# Fitting a nanobody to the YoaA helicase

A surface that mixes greasy and polar groups poses a chemical problem: a binder must cover the hydrophobic side chains while replacing the water it strips from the polar ones. Our target, a sequence from the Staphylococcus DinG family ATP-dependent helicase YoaA, offers such a site, built from helices and neighboring loops. All structures and binding effects here are computed, and none is measured.

Target: MGMATYAVVDLETTGNQLDFDDIIQIGITFVRNNQIIDTYHSMIRTNLEIPPFIQALTSIEENMLQQAPYFNQVAQEIYDKIKDCIFVAHNVDFDLNFIKKAFKDCNIQYRPKKVIDTLEIFKIAFPTDKSYH

Starting nanobody: QVQLVESGGGLVQAGGSLRLSCAASGSIPSNYLIGWYRQAPGKQRELVAAIRDDGNPWYADSVKGRFTISRDNAKNTVYLQMNSLKPGDTAVYYCNLAYKPKGDVTQYWGQGTQVTVSS

This is the structural model for those sequences.
């Protein structure tokens, strides 16, 4: 077994509804041997209006996305970078479900073998001592 | 838990100015947005101005150049300076604090303050 590469993914979206909202920004930090070995970043174009609240929260405005690729234009590049990585995110179900759906819409089946939630890593670092109770 | 207290509303003639204040207290998270929404009778509540915890402001097109949002971090207070007021600015103005930890948005609302702009 070789050394694992972790893909630490952070998405911005137009909202939190998987069936109705789009990814508008993707950032990935690749980690191996506790070192950052690569990064990936892209704005992602959408045909949805970006709600004012999302614009204010993220500082992403519609004019910033007009020159960005649609997800299908970068999907294969992203897939090739992460297909063999351990998928990592904070509150991981959000990012994982959005990126899986985005790939599926591009006819790519993304099935990472291992998924780590950084929130769950915090819980593991401070385990409860059962002998105390 | 966050509590928001607005002040500064009132009656003003068209072309006049008002300054709204929103004082925030309690357990204020990082990565938050404080904003002003307004709601006129029979209309939907709309975001008019907001400021991030890093100081980056946002304005609706309808108020750009007339309204200025600012914050005083020492007092945990956000201000909305409203200049060149028009009768169409008449509404109840609500302070809102929001943060999006991941996927879900948690929001806190003030009680609202009436702004009335007479012609």
């Amino acid at each position: 077994m070789g050394m694992a590469t972790y893909a630490v993914v952070d998405l911005e979206t137009t909202g939190n509804q998987l069936d109705f909202d789009d990814i508008i920004q993707i950032g990935i930090t690749f980690v191996r041997n506790n070192q950052i070995i690569d990064t990936y970043h892209s704005m992602i174009r959408t045909n949805l209006e970006i709600p004012p609240f999302i614009q204010a929260l993220t500082s992403i405005e519609e004019n910033m996305l007009q020159q960005a690729p649609y997800f299908n234009q970068v999907a294969q590049e992203i897939y090739d970078k992460i297909k063999d990585c351990i998928f990592v995110a904070h509150n991981v179900d959000f990012d994982l479900n959005f990126i899986k759906k985005a790939f599926k819409d591009c006819n790519i089946q993304y099935r990472p073998k291992k998924v780590i939630d950084t929130l769950e890593i915090f819980k593991i670092a401070f385990p409860t001592d059962k002998s105390y109770h | 838990q966050v509590q928001l207290v607005e002040s500064g509303g009132g009656l003003v003639q068209a072309g006049g100015s008002l300054r709204l204040s929103c004082a925030a207290s309690g357990s204020i998270p990082s990565n938050y947005l404080i904003g002003w929404y307004r709601q006129a009778p029979g209309k939907q509540r709309e975001l008019v101005a907001a400021i991030r915890d890093d100081g980056n402001p946002w304005y609706a097109d309808s108020v750009k150049g007339r309204f200025t949002i600012s914050r005083d971090n020492a007092k945990n207070t956000v201000y909305l300076q409203m200049n060149s007021l028009k009768p169409g600015d008449t509404a109840v103005y609500y302070c809102n604090l929001a943060y999006k930890p991941k996927g879900d948005v948690t929001q806190y609302w003030g009680q609202g303050t009436q702004v009335t702009v007479s012609s």

Numbering runs sequentially along each chain, not by an antibody scheme. Substitutions are always in the binder and are made on the best design so far, initially the starting nanobody.

## 1. L33W and A50W

The binder's Leu33, in CDR1, rests against the target's helical Phe53, Ala56 and Leu57. Ala50, in CDR2, only grazes the target's Ala56. Changing both to tryptophan greatly weakens predicted affinity. No reliable pose emerges, perhaps because two large rings cannot fit against the helix.

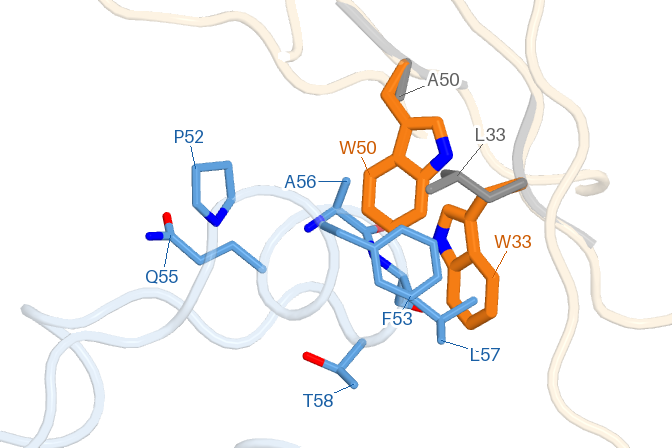
L33W and A50W laid onto the earlier pose near target Phe53, Ala56 and Leu57, with old side chains gray, new ones orange and target residues blue. Throughout, dashed lines are the polar contacts of just the one model drawn; a bond that most other predictions lack is treated as absent in the text.

## 2. W58V, A98K and G103S

Trp58, in CDR2, covers the target's Pro52, Gln55 and Ala56. In CDR3, Ala98 touches the target's Phe53, and the Gly103 backbone hydrogen-bonds to its Asn16. The model reports severely impaired binding and cannot place the binder confidently. Losing a broad ring or putting charge beside Phe53 could each be costly.

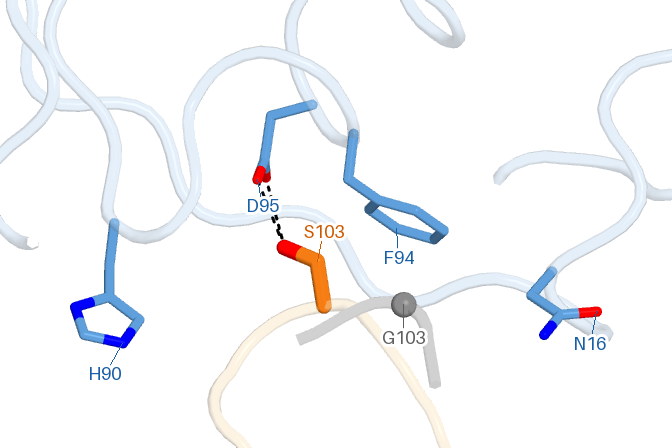
G103S with target Asn16, His90, Phe94 and Asp95.

## 3. K100Y, V105F and Q107E

In CDR3, Lys100 leans on the target's Leu57 and Val105 on its Phe53, while Gln107 has no lasting contact. Predicted binding strength seems level with the best design so far, which stays in place. Tyr100 packs against the target's Asn16 and Leu57 and hydrogen-bonds to the Asn16 backbone. Phe105 still meets Phe53, and Glu107 stays free. The binder's Leu33 loses Leu57, so gains and losses may cancel.

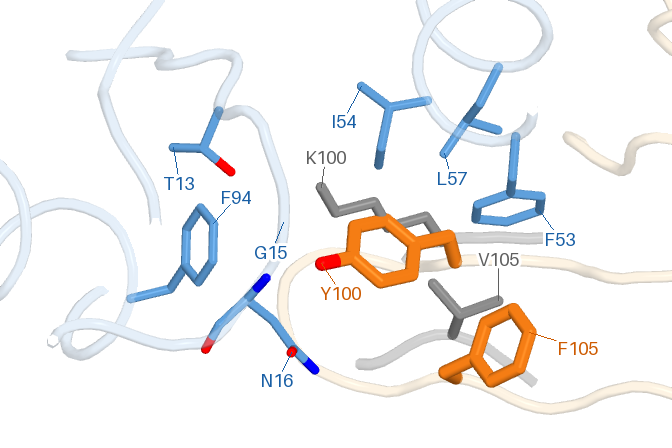
K100Y and V105F with target Asn16, Phe53 and Leu57.

## 4. L33N and G103N

Asparagine replaces both Leu33, on the target's hydrophobic helix face, and Gly103, whose backbone bonds to the target's Asn16. The prediction marks this variant as strongly affinity-lowering, with no dependable pose. An amide at position 33 would plausibly shed water without finding a polar partner.

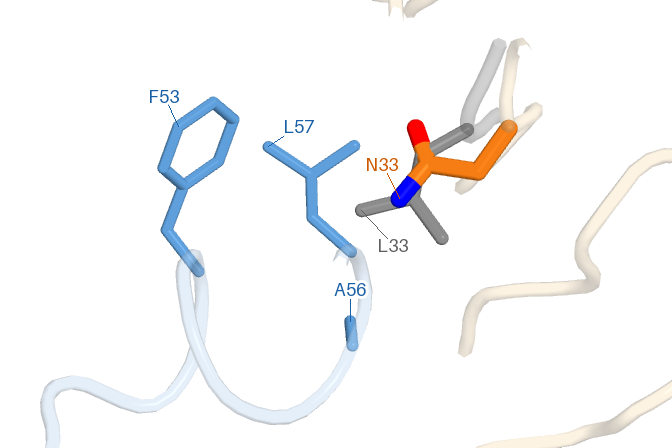
L33N with target Phe53, Ala56 and Leu57.

## 5. L33K, N56Y and G103S

Leu33 and Gly103 change again, along with CDR2's Asn56, which hydrogen-bonds to the target's Ser59. The model expects binding to fall steeply and finds no convincing arrangement. Burying lysine against the hydrophobic helix is one possible cause among the three changes.

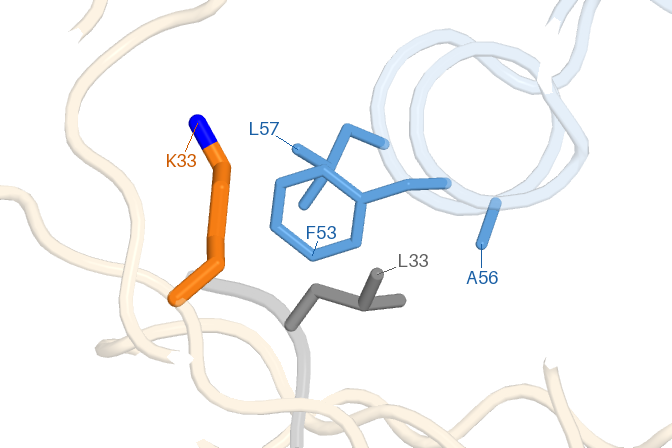
L33K with target Phe53, Ala56 and Leu57.

## 6. L33F and A50S

Leu33 and Ala50, which both border the target's Ala56, become aromatic and polar respectively. This renders the binder far less potent in the prediction, and its pose is uncertain. Phenylalanine is greasy like leucine, so shape may matter too, though the serine could also be responsible.

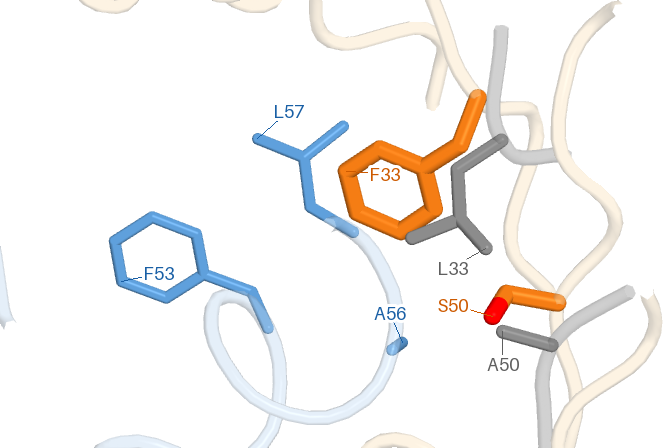
L33F and A50S with target Phe53, Ala56 and Leu57.

## 7. A50P, N56G and V105I

These positions originally skim the target's Ala56, bond to its Ser59 and touch its Phe53, respectively. Together the substitutions sharply weaken predicted affinity, leaving no trustworthy pose. Proline restricts a backbone and glycine loosens it, so CDR2 may be distorted.

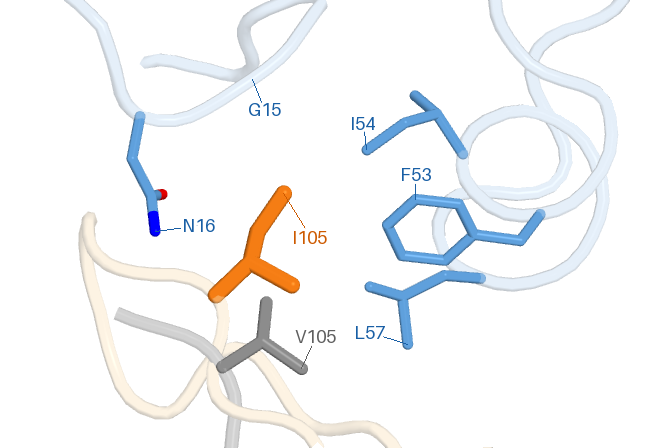
V105I with target Asn16, Phe53, Ile54 and Leu57.

## 8. P29R and N56V

Pro29, in CDR1, has no persistent target contact, while Asn56 hydrogen-bonds to the target's Ser59. The model reports improved binding, and this becomes the best design so far. Arg29 also makes no stable contact, and Val56 merely brushes Ser59. Elsewhere, the binder's Pro101 gains packing against the target's Asn16 and Ile54. The substituted residues' own contacts do not explain the gain, which may reflect loops settling differently.

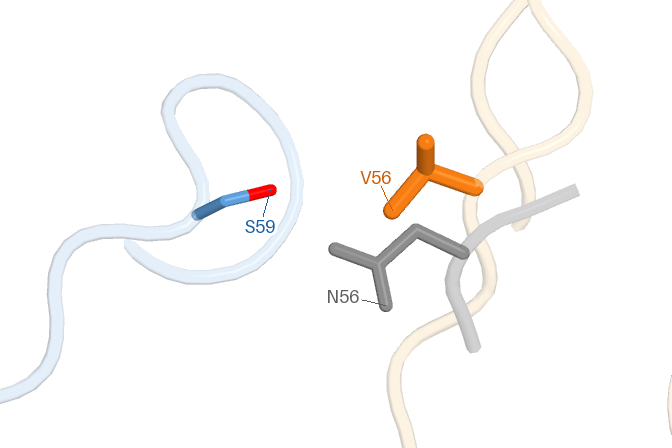
N56V with target Ser59.

## 9. K100Y, P101F and G103S

In the design carrying Arg29 and Val56, Lys100 touches the target's Leu57 and forms a salt bridge with its Glu12. Pro101 lies against the target's Gly15, Asn16 and Ile54, and Gly103 has no regular partner. Predicted binding strength seems higher than for the best design so far, so all three substitutions carry forward.

Tyr100 spans the target's Asn16, Phe53, Ile54 and Leu57 and hydrogen-bonds to the Asn16 backbone. Phe101 packs against the target's His90, while Ser103 grazes Asn16 and Phe94. The binder's Trp58 gains a hydrogen bond to Gln55, and its Lys102 gains a backbone bond to Asn16 but loses a salt bridge to Asp10.

Tyrosine plausibly suits this border because it offers both a ring and a hydroxyl. Yet K100Y brings no net predicted gain in design 3, so its neighbors probably matter. Likewise, G103S alone is a doubtful explanation for designs 2 and 5.

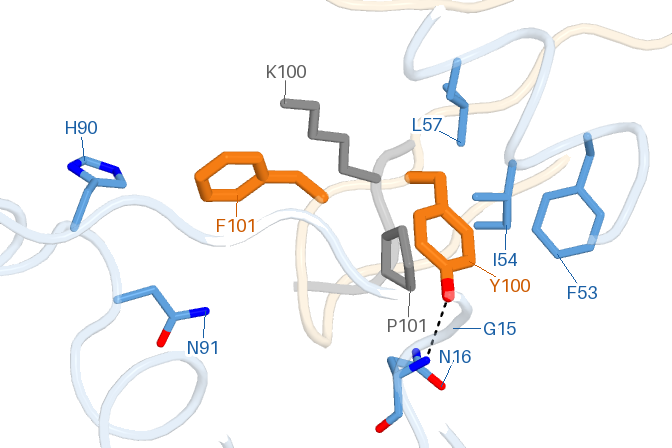
K100Y and P101F with target Asn16, Phe53, Ile54, Leu57 and His90.

## 10. L33P and R52N

Leu33 now contacts the target's Ala56 and Leu57. CDR2's Arg52 lies along Leu57 and hydrogen-bonds to its backbone and to the target's Ser59. The prediction marks the variant as strongly affinity-lowering, without a credible pose. Asparagine probably lacks arginine's reach, and proline may disturb CDR1.

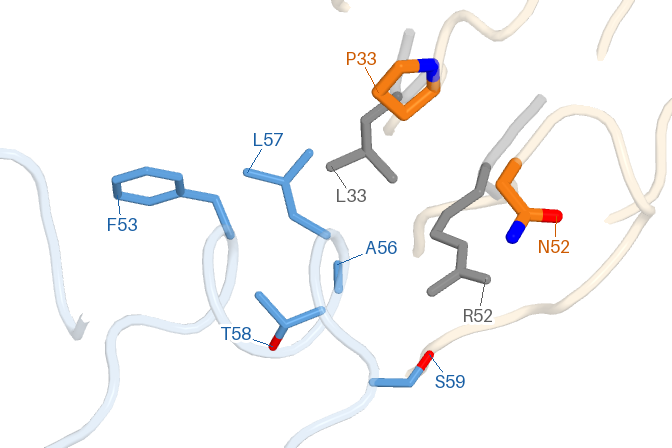
R52N and L33P laid onto the earlier pose near target Ala56, Leu57 and Ser59.

## 11. Y100I and K102W

Tyr100 links the target's Asn16 to its helix. Lys102 forms a salt bridge with the target's Asp95, packs against Phe94, and makes backbone-mediated bonds to Asn16 and His90. The model expects binding to fall sharply. Ile100 keeps only Leu57, Trp102 lies against the target's His90, Asn91 and Leu119, and the binder's Phe101 loses His90. The new packing apparently cannot repay the lost polar bonds and coverage.

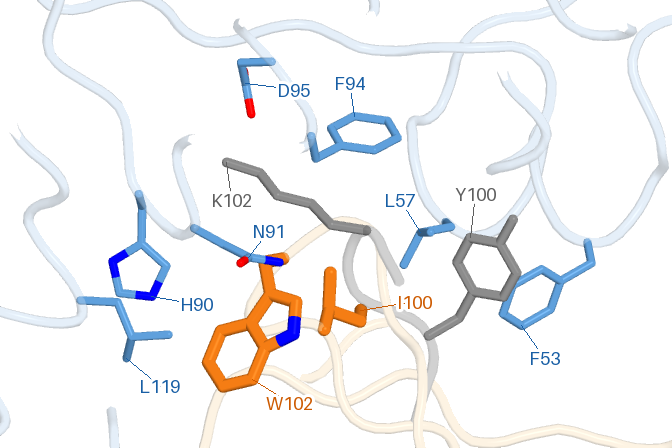
K102W and Y100I with target Leu57, His90, Asn91, Asp95 and Leu119.

## 12. A50Y and K102Y

Tyrosine replaces Ala50, close to the target's Ala56, and Lys102, the partner of its Asp95. The pair renders the binder much less potent in the model, with no well-defined pose. Crowding at position 50 and lost charge at 102 are both plausible causes.

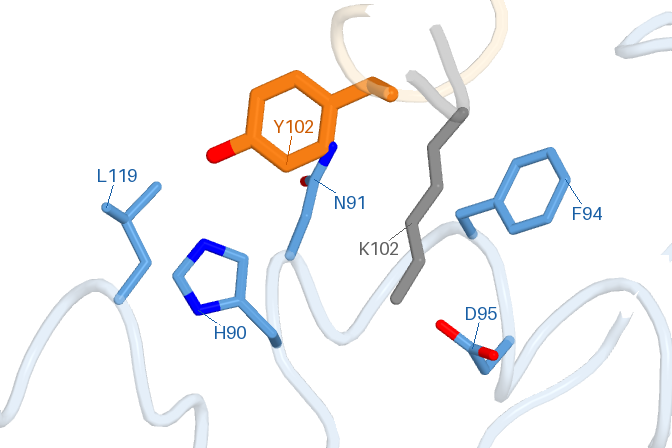
K102Y laid onto the earlier pose near target His90, Phe94 and Asp95.

## 13. Y100H and V105Y

Tyr100 bonds to the target's Asn16 and covers the adjacent helix, while Val105 now just skims Asn16. The substitutions weaken predicted affinity. His100 retains only Phe53 and Leu57, and Tyr105 reaches Phe53. The binder's Lys102 gains packing against His90 but loses its Asn16 bond, and Trp58 loses its Gln55 bond. Histidine may be too short to span loop and helix.

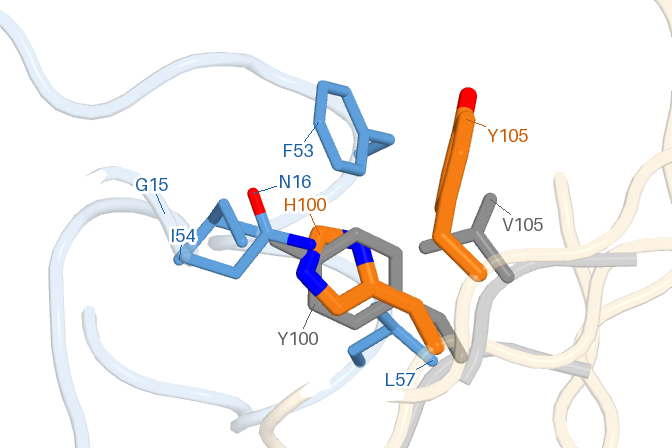
Y100H and V105Y with target Asn16, Phe53 and Leu57.

## 14. L33I, R52L and F101T

Leu33 and Arg52 both meet the target's Leu57, with Arg52 also bonding to Ser59, and Phe101 rests against the target's His90. The model reports heavily impaired binding and no secure placement. Leucine cannot supply arginine's side-chain hydrogen bonds, so even the conservative L33I cannot be judged separately.

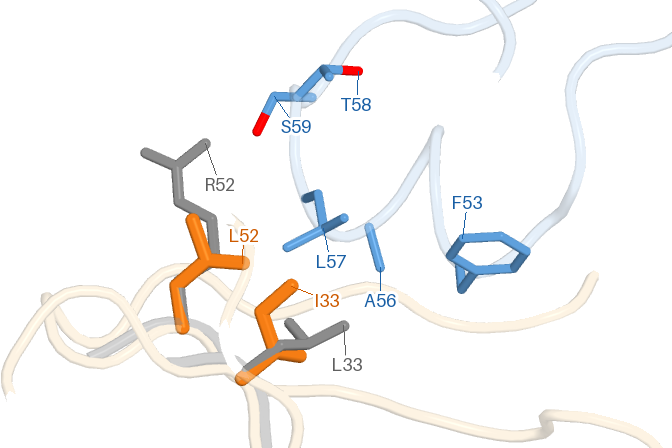
L33I and R52L laid onto the earlier pose near target Ala56, Leu57 and Ser59.

## 15. Y100W and K102H

Tyr100 and Lys102 both hydrogen-bond to the target's Asn16, and Lys102 pairs with its Asp95. Predicted binding strength seems lower than for the best design so far. Trp100 covers Phe53, Ile54 and Leu57 but misses Asn16. His102 hydrogen-bonds to the target's Asp10 and Asp95 and packs against Asp10 and Phe94, while the binder's Ser103 gains Asn91 and Phe94. These contacts probably fall short of replacing the salt bridge and Asn16 bonds.

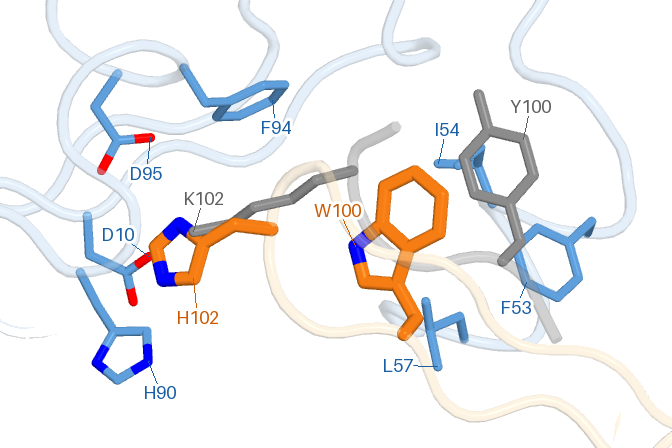
K102H and Y100W with target Asp10, Phe53, Leu57, Phe94 and Asp95.

## 16. V56N, Y100K and F101Y

Val56, barely reaching the target's Ser59, and Tyr100, bonded to its Asn16, revert to their starting residues. Phe101, against the target's His90, gains a hydroxyl. The prediction marks this variant as affinity-lowering. Asn56 regains Ser59, Tyr101 keeps His90, and Lys100 covers Phe53, Ile54 and Leu57. The binder's Lys102 and Ser103 add packing against Asp95 and Asn16 respectively, but positions 100 and 102 both lose their Asn16 bonds, a likely cost.

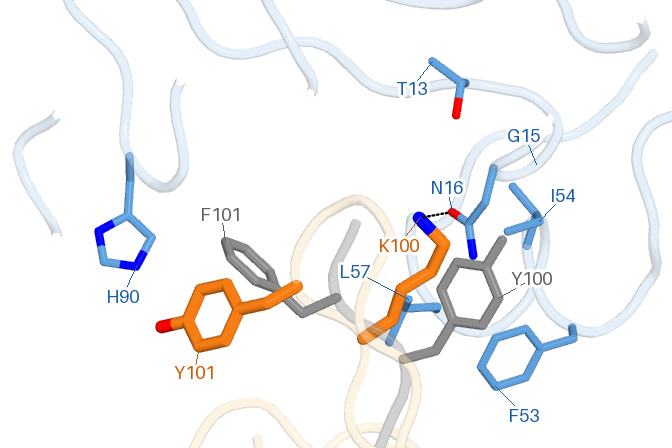
Y100K and F101Y with target Asn16, Phe53, Leu57 and His90.

## What this target wants

Design 9 is the best overall, carrying P29R, N56V, K100Y, P101F and G103S. Its predicted binding is far better than the starting nanobody's, with moderate confidence in the interface.

Best design: QVQLVESGGGLVQAGGSLRLSCAASGSIRSNYLIGWYRQAPGKQRELVAAIRDDGVPWYADSVKGRFTISRDNAKNTVYLQMNSLKPGDTAVYYCNLAYYFKSDVTQYWGQGTQVTVSS

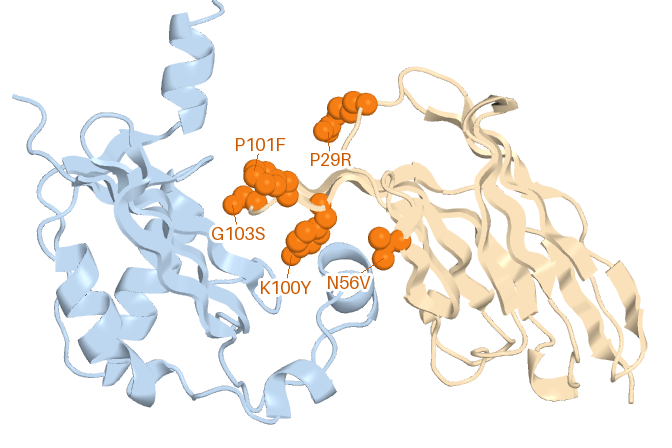
The whole complex, with the target pale blue, the binder pale orange and side chains that differ from the start as orange spheres.

The predictions favor hydrophobic cover for the target's helix from Pro52 to Leu57, supplied by the binder's Leu33, framework Leu47 and Trp58, with long, polar Arg52 bonding at the edge. In CDR3 they favor tyrosine at 100 to link that helix with the target's Asn16, an aromatic ring at 101 against His90, and positively charged lysine at 102 facing Asp95. A hydrogen bond from position 56 to Ser59 appears dispensable.

They disfavor replacing Leu33, Ala50 or Arg52, trading Lys102 for a ring, or giving up the Asn16 bonds for more packing. Because every design changes several residues together, these preferences remain inferences about individual positions.